# Side-chain swaps in a nanobody against peptide deformylase

The site posed a problem of mixed chemistry: acidic and basic side chains, nonpolar patches and exposed backbone lay close together across loops, strands and helices. A binder had to cover the greasy surfaces without stranding polar groups that water would otherwise satisfy. The target was peptide deformylase from a Candidatus Parcubacteria bacterium, and the binder was a 113-residue nanobody.

Target sequence: MSILPIIEKGNPILDSVANAVKIEEIIKPRIQKIITDMQETLAAIDDGVGLAAPQVNIPLQIFIVSKRVLKGKDKVLDKDIVCINPKIVKFSKTKKWLDGEGCLSVRWFYGRVLRSINVTMEYYDEFGQKTSRGAGGLLAHIFQHECDHLEGELFIDKAVDIEYIEPEIVKHTNE

Starting nanobody: EVQLVESGGGVVQPGGSLRLSCVASRIIYDFYRMAWYRQTPGNQRDWLATISLFGTTYYADSVKGRFTVSRDNAKNTVYLQMNSLRPEDTALYYCRDMFESYWGQGTLVTVSS

In silico complex, binder last:
């Protein structure tokens, strides 16, 4: 198991549509290793809420959501949400401007993006089982964000009011 | 509707300390990434500190080592502990919800002898 490098905006894979995973391959070693490596990578990022495979240079329709964002009964399961070949099949009519959206591949940039407040998503889990899941709030936001990655879309390309918030001021240099 | 309410501002001598609080009047749907800013008259709001959902903190260089942001998710509250205060820290201090774009009304901090 290994920590995978996060690739940044400008890398062509982030602008490409990811390839579907063959369902029979989900439970096989190659796909299971990718899932595990992505989980290790996300867990090592202190503020990471989700990760899509293209962000680690893997052009497959896989994303994960950190278990740390889960609430209620989902938190009790104490495991990440693994989404393979996801498709949002229902978007709420009600949408909201969500401020401060950020991305591990566009670090320290934040912007406002218009997103549905609720979604229903169909996907295959890490066991190859087809699942349907409704989400609201932060989870709905994450699902839409990560699905965009699988279509080659970055939040920054559709965000407005973009803000750069650098954690450290540029070190002193001779002027 | 959600309102953020800052409190804890006041007048303090240089070298002193203050603790600011920011309380949501209703639970912000997912009390997510929260930030502190400050503003002096005629200037834009300056970012000071951010705290992630998981408690990871980031600081502007101007306040790093002197200010500490923390959170209590059960109380929907974010704190800013300000130590070693300087006259240039005099400003109106705001908290911000970085998920749904709510701002507080601000609390005034004055550092003077």
């Amino acid at each position: 198991m290994s920590i995978l490098p996060i690739i940044e905006k400008g890398n062509p894979i982030l602008d490409s549509v990811a390839n579907a995973v063959k369902i029979e391959e989900i439970i096989k070693p190659r796909i299971q290793k990718i899932i595990t490596d992505m989980q290790e990578t996300l867990a090592a990022i202190d503020d990471g809420v989700g990760l899509a495979a293209p962000q680690v240079n893997i052009p497959l329709q896989i994303f994960i959501v950190s278990k740390r964002v889960l609430k209620g009964k989902d938190k009790v399961l104490d495991k990440d949400i693994v989404c393979i070949n996801p498709k949002i099949v229902k978007f709420s009519k009600t949408k909201k401007w969500l401020d401060g959206e950020g991305c591990l591949s566009v670090r320290w940039f934040y912007g406002r993006v218009l997103r549905s407040i609720n979604v229903t998503m169909e996907y295959y889990d890490e066991f190859g089982q087809k699942t349907s899941r409704g989400a609201g709030g932060l989870l709905a936001h994450i699902f839409q964000h990560e699905c965009d990655h699988l279509e080659g879309e970055l939040f920054i390309d559709k965000a407005v009011d973009i803000e750069y918030i650098e954690p450290e001021i540029v070190k002193h240099t001779n002027e | 509707e959600v309102q953020l309410v800052e409190s804890g501002g006041g007048v303090v001598q240089p070298g002193g300390s203050l603790r600011l609080s920011c309380v949501a009047s209703r639970i912000i749907y997912d009390f997510y990434r929260m930030a502190w800013y400050r503003q002096t008259p005629g200037n834009q709001r300056d970012w000071l500190a951010t705290i992630s959902l998981f408690g990871t903190t980031y600081y502007a260089d101007s306040v790093k080592g002197r200010f500490t942001v923390s959170r209590d998710n059960a109380k929907n509250t974010v704190y800013l502990q300000m130590n070693s205060l300087r006259p240039e820290d005099t400003a109106l201090y705001y908290c911000r919800d970085m998920f749904e774009s709510y701002w507080g009304q601000g609390t005034l901090v004055t550092v003077s002898s």

All structures and binding changes were predicted computationally, and none was confirmed by measurement. Numbering runs sequentially along each chain, not by an antibody scheme. Every swap was made in the binder, and each variant was compared with the reference, the best design up to that point.

## 1. Tyr32→Phe + Phe54→Trp + Tyr59→Phe

In CDR1, Tyr32 rested on target Leu138. In CDR2, Phe54 lay against target Asp47, Val49, Arg68 and Val69, while Tyr59 grazed target Pro167 and Glu168. Together, the swaps were predicted to be strongly affinity-reducing. No reliable pose emerged, and blame could not be assigned to any one swap.

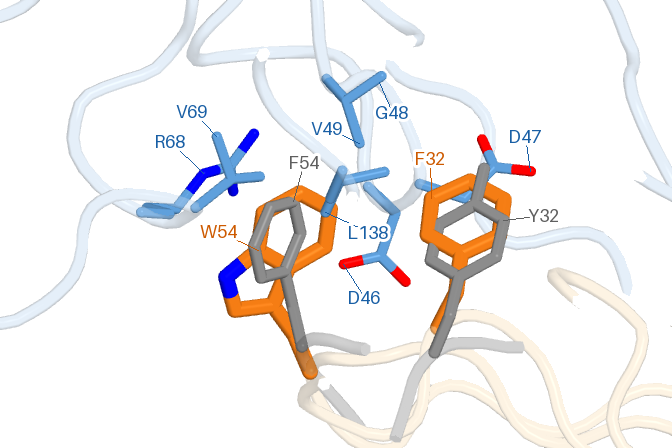
Phe54→Trp and Tyr32→Phe near target Asp47, Val49, Arg68, Val69 and Leu138, with old side chains gray, new ones orange and target residues blue. Each close-up shows one of several predicted models, with close polar atoms joined by dashes; some don't hold up in repeat predictions, and the text doesn't count them.

## 2. Ser101→His

Ser101 in CDR3 lay against target Asp99 and hydrogen-bonded to it. Predicted affinity fell relative to the reference. The complex could not be modelled with confidence; an imidazole ring may have been too bulky here.

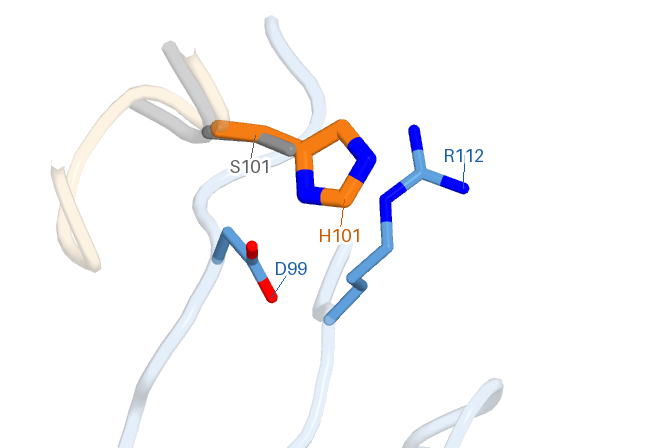
Ser101→His with target Asp99 and Arg112.

## 3. Tyr59→Phe

This swap alone removed the hydroxyl from a residue at the edge of target Pro167 and Glu168. Affinity was estimated to be close to that of the reference. Phe59 made the same glancing contact, suggesting that the hydroxyl was dispensable and that this swap had not, by itself, caused the loss in variant 1.

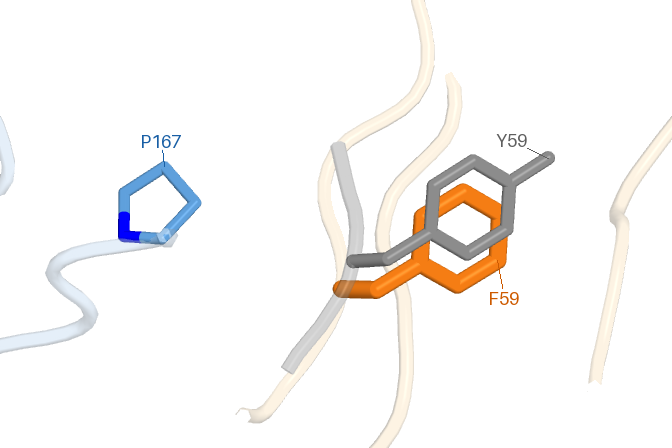
Tyr59→Phe with target Pro167.

## 4. Tyr29→Glu + Ser52→Gln + Phe54→Trp

The backbone of Tyr29 in CDR1 hydrogen-bonded to target Lys71. Ser52 in CDR2 rested on target Asp47, and Phe54 covered that residue along with Val49, Arg68 and Val69. The combination was predicted to be strongly affinity-enhancing and became the reference.

Glu29 kept the backbone bond, and Gln52 only brushed Asp47. Trp54 retained the phenylalanine's packing and added a hydrogen bond to the backbone of target Asp46, as an indole NH can and a phenyl ring cannot. Elsewhere, binder Tyr32, Tyr58 and Asp61 gained contact with target Val49, Asp47 and Glu168, respectively, while binder Leu53 left target Val69 and binder Met98 lost its packing and backbone bond with target Gly100. The indole was a plausible contributor, but no swap was isolated, and Trp54 had also been present in variant 1.

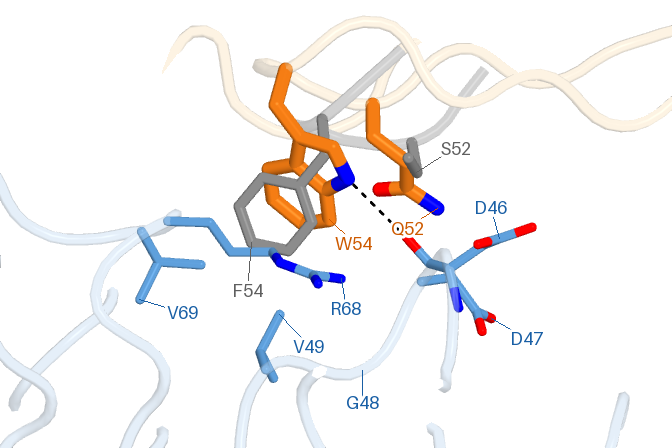
Phe54→Trp and Ser52→Gln with target Asp46, Asp47, Val49, Arg68 and Val69.

## 5. Tyr59→Asn

In the new reference, Tyr59 formed a main-chain hydrogen bond with the backbone of target Glu168. Computed affinity stayed level. Asn59 preserved that bond, which apparently needed no aromatic ring.

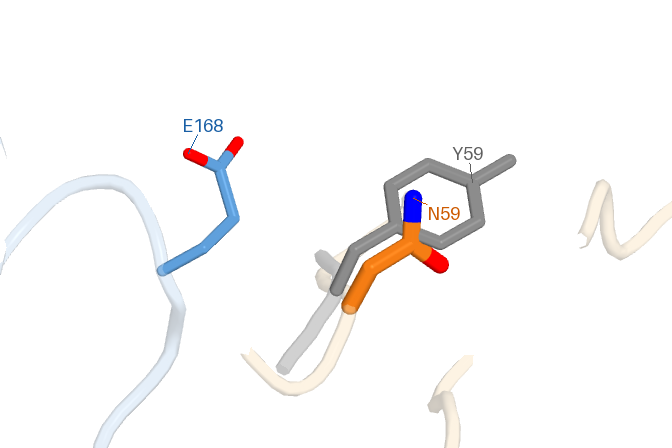
Tyr59→Asn with target Glu168.

## 6. Tyr32→Val + Tyr59→Phe + Ser101→Asp

Tyr32 spanned target Val49 and Leu138, Tyr59 bonded through its backbone to target Glu168, and Ser101 hydrogen-bonded to target Asp99. Estimated affinity was far lower than the reference's, with no dependable pose. Valine may have been too short to span the nonpolar patch, and the new aspartate may have repelled Asp99, but these effects were not separated.

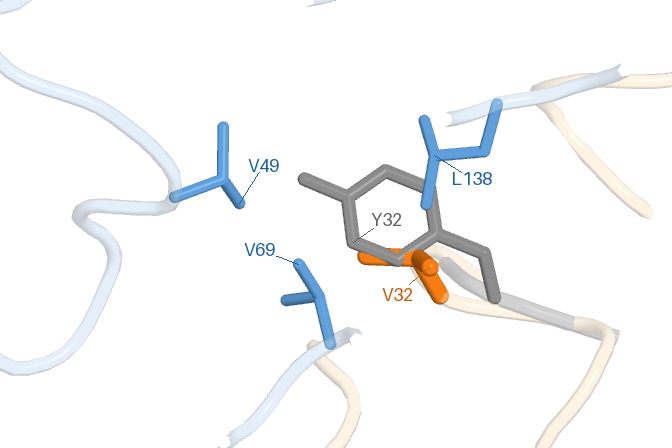
Tyr32→Val with target Val49, Val69 and Leu138.

## 7. Trp54→Leu

Trp54 bonded to the backbone of target Asp46 and covered Asp47, Val49, Arg68 and Val69. The swap was predicted to be sharply affinity-reducing. Leu54 packed only against Arg68, and the binder's Tyr58, Tyr59 and Asp61 also lost contacts. Binder Leu53 and Met98 regained earlier ones, evidently without compensating. Hydrophobicity alone seemed insufficient, since leucine has neither the indole's breadth nor its hydrogen-bond donor.

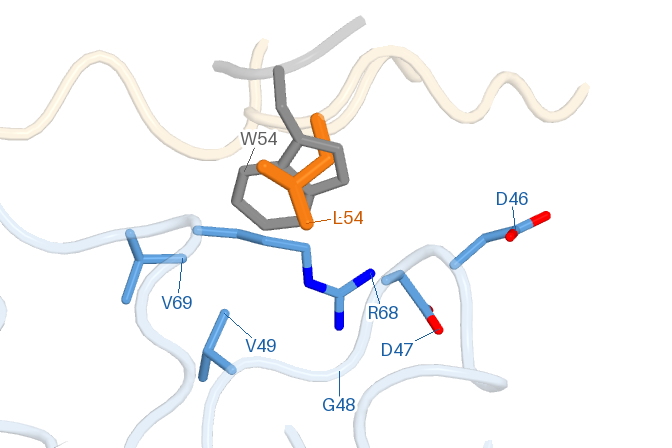
Trp54→Leu with target Asp46, Asp47, Val49, Arg68 and Val69.

## 8. Arg33→Asn

Arg33 in CDR1 hydrogen-bonded to the backbone of target Gly100 and lay against target Tyr110. Predicted affinity fell steeply, and the binder's placement became uncertain. Asparagine can donate hydrogen bonds too, but was probably too short to reach that backbone or cover the ring.

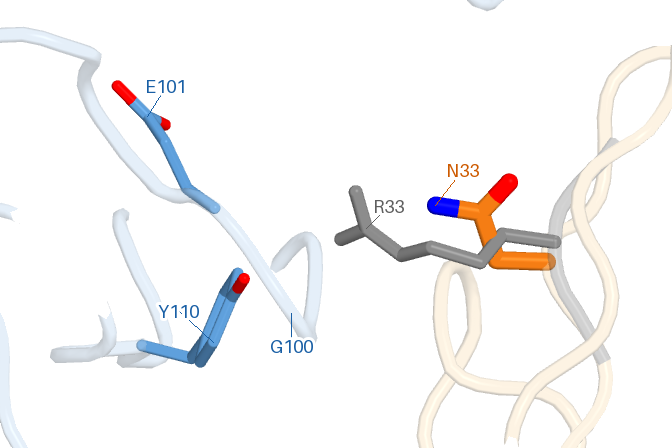
Arg33→Asn with target Gly100, Glu101 and Tyr110.

## 9. Ser101→Gly

This swap removed the serine side chain that touched and hydrogen-bonded to target Asp99. Affinity was estimated to be higher, and the variant became the reference. Gly101 scarcely contacted Asp99, so the contacts did not explain the gain. Glycine may have relieved crowding or allowed a more comfortable CDR3 backbone conformation, consistent with the earlier losses involving histidine and aspartate.

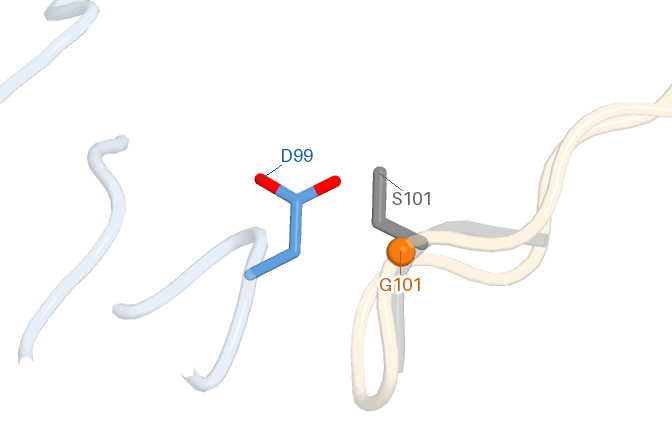
Ser101→Gly with target Asp99.

## 10. Tyr32→Val + Trp54→Lys + Phe99→Arg

Tyr32 covered target Val49 and Leu138, and Trp54 covered the patch around target Asp47 and Val69. Phe99 in CDR3 nestled against target Leu98, Gly137, Leu138 and His141, its backbone bonded to that of target Asp99. The set was predicted to be strongly affinity-reducing and yielded no credible pose. Stripping out these rings together, and placing charges against partly nonpolar surfaces, probably cost too much packing; individual shares were unknown.

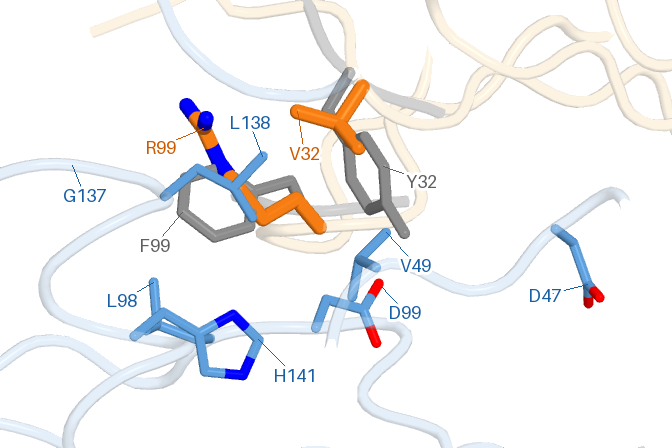
Phe99→Arg and Tyr32→Val, laid onto the earlier design's pose, with target Val49, Leu98, Gly137, Leu138 and His141.

## 11. Met98→Lys

Met98 in CDR3 now only skimmed target Asp99, Gly100, Tyr110 and Ile165. Computed affinity dropped sharply. Lys98 formed a salt bridge with target Glu163, but binder Gln52 lost the packing it had by then on target Asp47, and binder Asp61 lost a salt bridge to target Lys171. The lysine may have been costly to desolvate, or may have competed with binder Arg96, which already paired with Glu163.

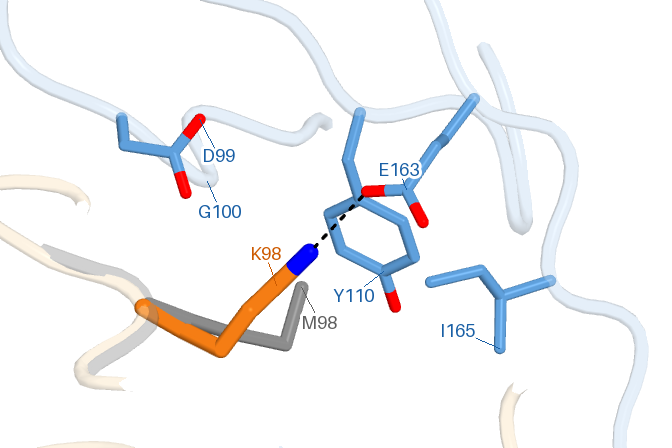
Met98→Lys with target Asp99, Gly100, Tyr110, Glu163 and Ile165.

## 12. Arg96→Lys

Arg96 in CDR3 formed salt bridges with target Asp99 and Glu163. Estimated affinity was lower than the reference's. The new lysine held Asp99 but not Glu163, and binder Asp61 lost its pairing with target Lys171. Arginine's broad guanidinium group seemed better able to span the carboxylates than a compact ammonium group.

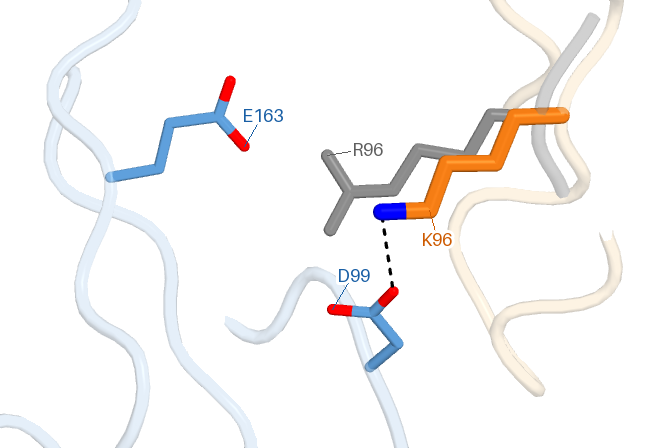
Arg96→Lys with target Asp99 and Glu163.

## 13. Gly101→Asp

Gly101 sat just at the margin of target Asp99. The swap was predicted to be severely affinity-reducing, and no pose could be trusted. Added bulk and a negative charge beside Asp99 were the likely causes. Aspartate here might therefore have been enough to account for variant 6.

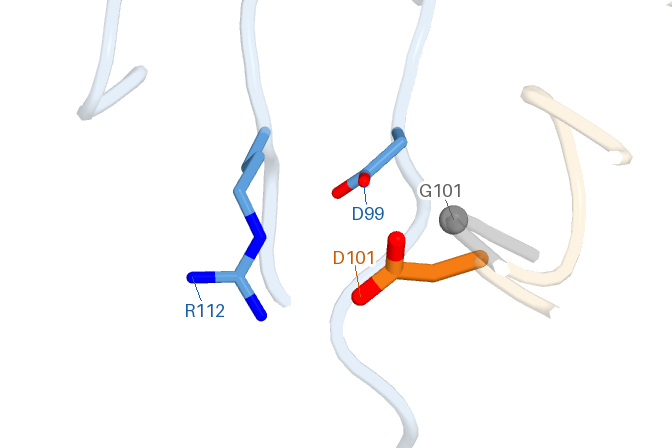
Gly101→Asp with target Asp99 and Arg112.

## 14. Arg96→Leu

This swap removed the charge that linked the binder to target Asp99 and Glu163. Predicted affinity fell a long way. Leu96 made no lasting contact with the target, and binder Gln52 slipped off target Asp47. Alongside the milder loss with lysine, this suggested that both the positive charge and arginine's shape mattered.

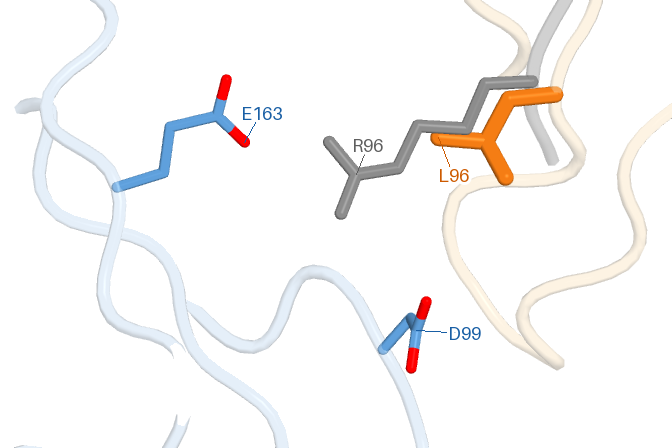
Arg96→Leu with target Asp99 and Glu163.

## 15. Tyr59→His + Phe99→Tyr + Gly101→Phe

Tyr59 bonded to the backbone of target Glu168, Phe99 sat among target Leu98, Gly137, Leu138 and His141, and Gly101 grazed target Asp99. Affinity was estimated to be far below the reference's.

His59 and Tyr99 kept their main-chain bonds. Tyr99 added hydrogen bonds to the backbone of Gly137 and Leu138 but no longer packed on Leu98 or Gly137. Phe101 lay against target Asp99 and Arg112, and the bridge from binder Asp61 to target Lys171 disappeared. Bulk at position 101 fitted the earlier losses, though the tyrosine's altered seating could also have contributed.

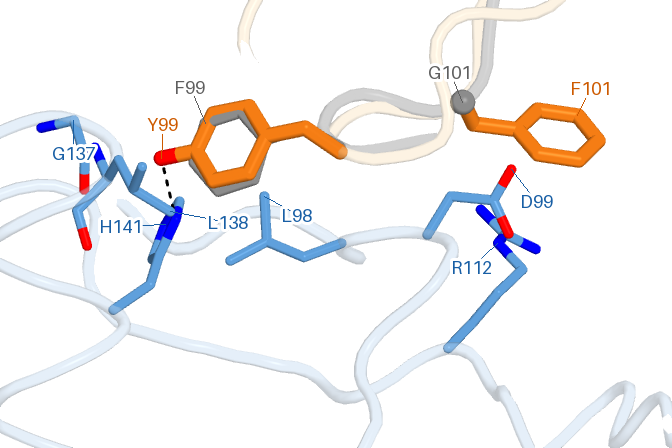
Phe99→Tyr and Gly101→Phe with target Leu98, Asp99, Arg112, Gly137, Leu138 and His141.

## 16. Trp54→Ala

Alanine replaced the indole that bonded to target Asp46 and covered Asp47, Val49, Arg68 and Val69. The swap was predicted to be strongly affinity-reducing. Ala54 merely brushed Asp46 and Arg68. Binder Leu53 returned to Val69, while binder Tyr37 lost its packing on target Glu163 and binder Asp61 its bridge to target Lys171. As with leucine, the patch seemed to need a large ring.

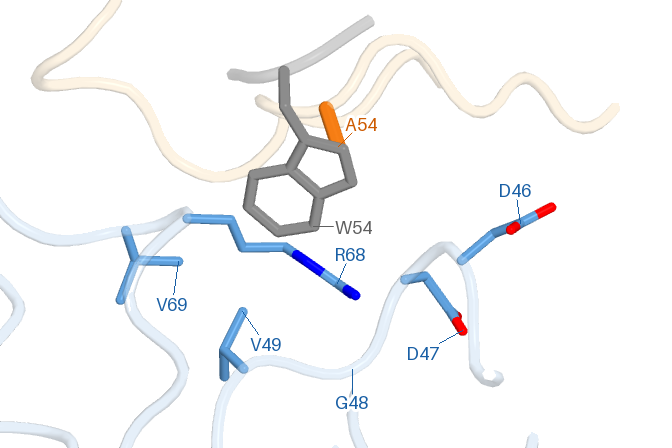
Trp54→Ala with target Asp46, Asp47, Val49, Arg68 and Val69.

## 17. Glu29→Asp

Glu29 hydrogen-bonded to target Lys71 through its backbone. Computed affinity was essentially unchanged. Asp29 kept the bond, as tyrosine and glutamate had, suggesting that side-chain length mattered little here.

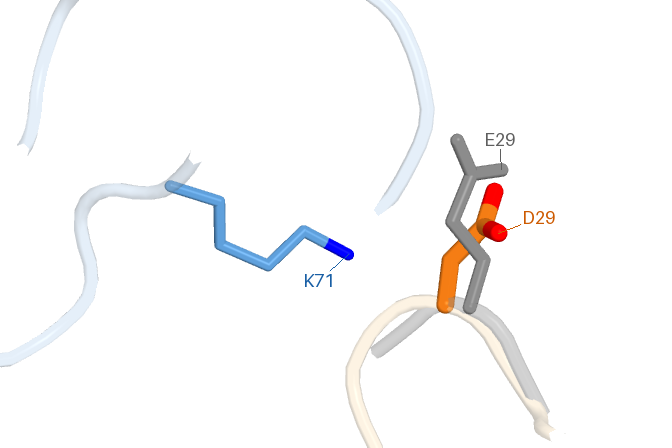
Glu29→Asp with target Lys71.

## 18. Tyr59→Gly

Tyr59 met target Glu168 backbone to backbone. Estimated affinity was much lower than the reference's. Gly59 kept that bond, but binder Tyr37 lost its packing on target Glu163, and binder Asp61 its bridge to target Lys171. Since phenylalanine and asparagine had been tolerated, glycine's flexibility may have loosened this stretch of the nanobody.

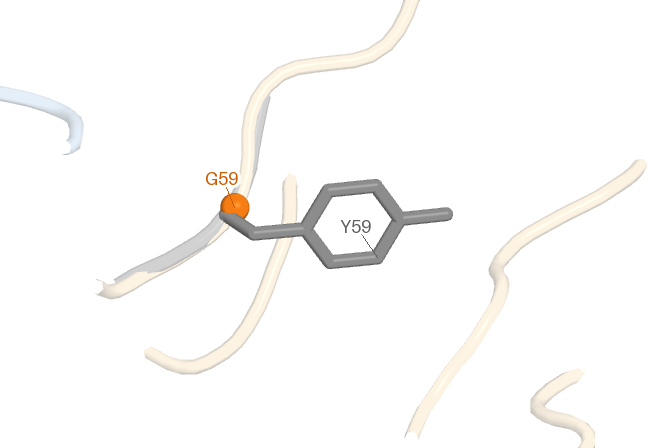
Tyr59→Gly, with no target residue close enough to be drawn.

## The resulting design

The best design was variant 9, carrying Tyr29→Glu + Ser52→Gln + Phe54→Trp + Ser101→Gly. Its interface was modelled with confidence, and its predicted affinity was far higher than the starting nanobody's.

Final sequence: EVQLVESGGGVVQPGGSLRLSCVASRIIEDFYRMAWYRQTPGNQRDWLATIQLWGTTYYADSVKGRFTVSRDNAKNTVYLQMNSLRPEDTALYYCRDMFEGYWGQGTLVTVSS

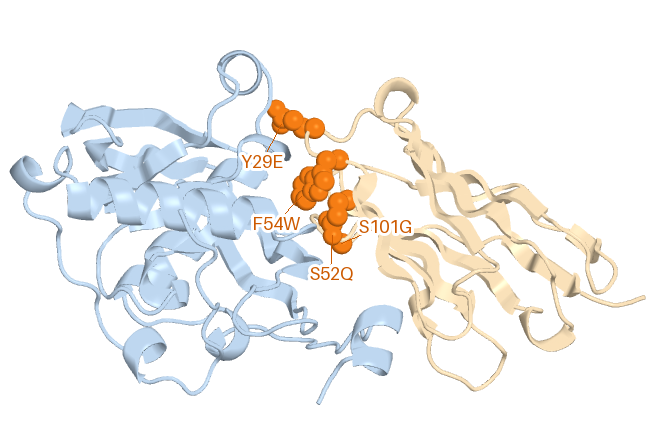
The whole final complex, with the target pale blue, the binder pale orange and side chains that differ from the start as orange spheres.

## What this target wants from a binder

The predictions favored a broad aromatic at binder position 54, with tryptophan covering target Val49 and Val69 while bonding to the Asp46 backbone. They favored arginine at binder position 96, spanning target Asp99 and Glu163, and at position 33, reaching target Gly100 and Tyr110. Binder Tyr32 and Phe99 covered the surface around target Leu138; the case for keeping them was less direct, because they changed only in combinations.

At binder position 101, the predictions favored glycine over serine and disfavored anything larger, especially an acid. Positions 29 and 59 bonded through their backbones and accepted some variety, although glycine at 59 was disfavored. Other swaps to avoid were leucine or alanine at 54, shortening either arginine, and lysine at 98. A new salt bridge or hydrogen bond did not guarantee higher predicted affinity when established contacts were lost along with it.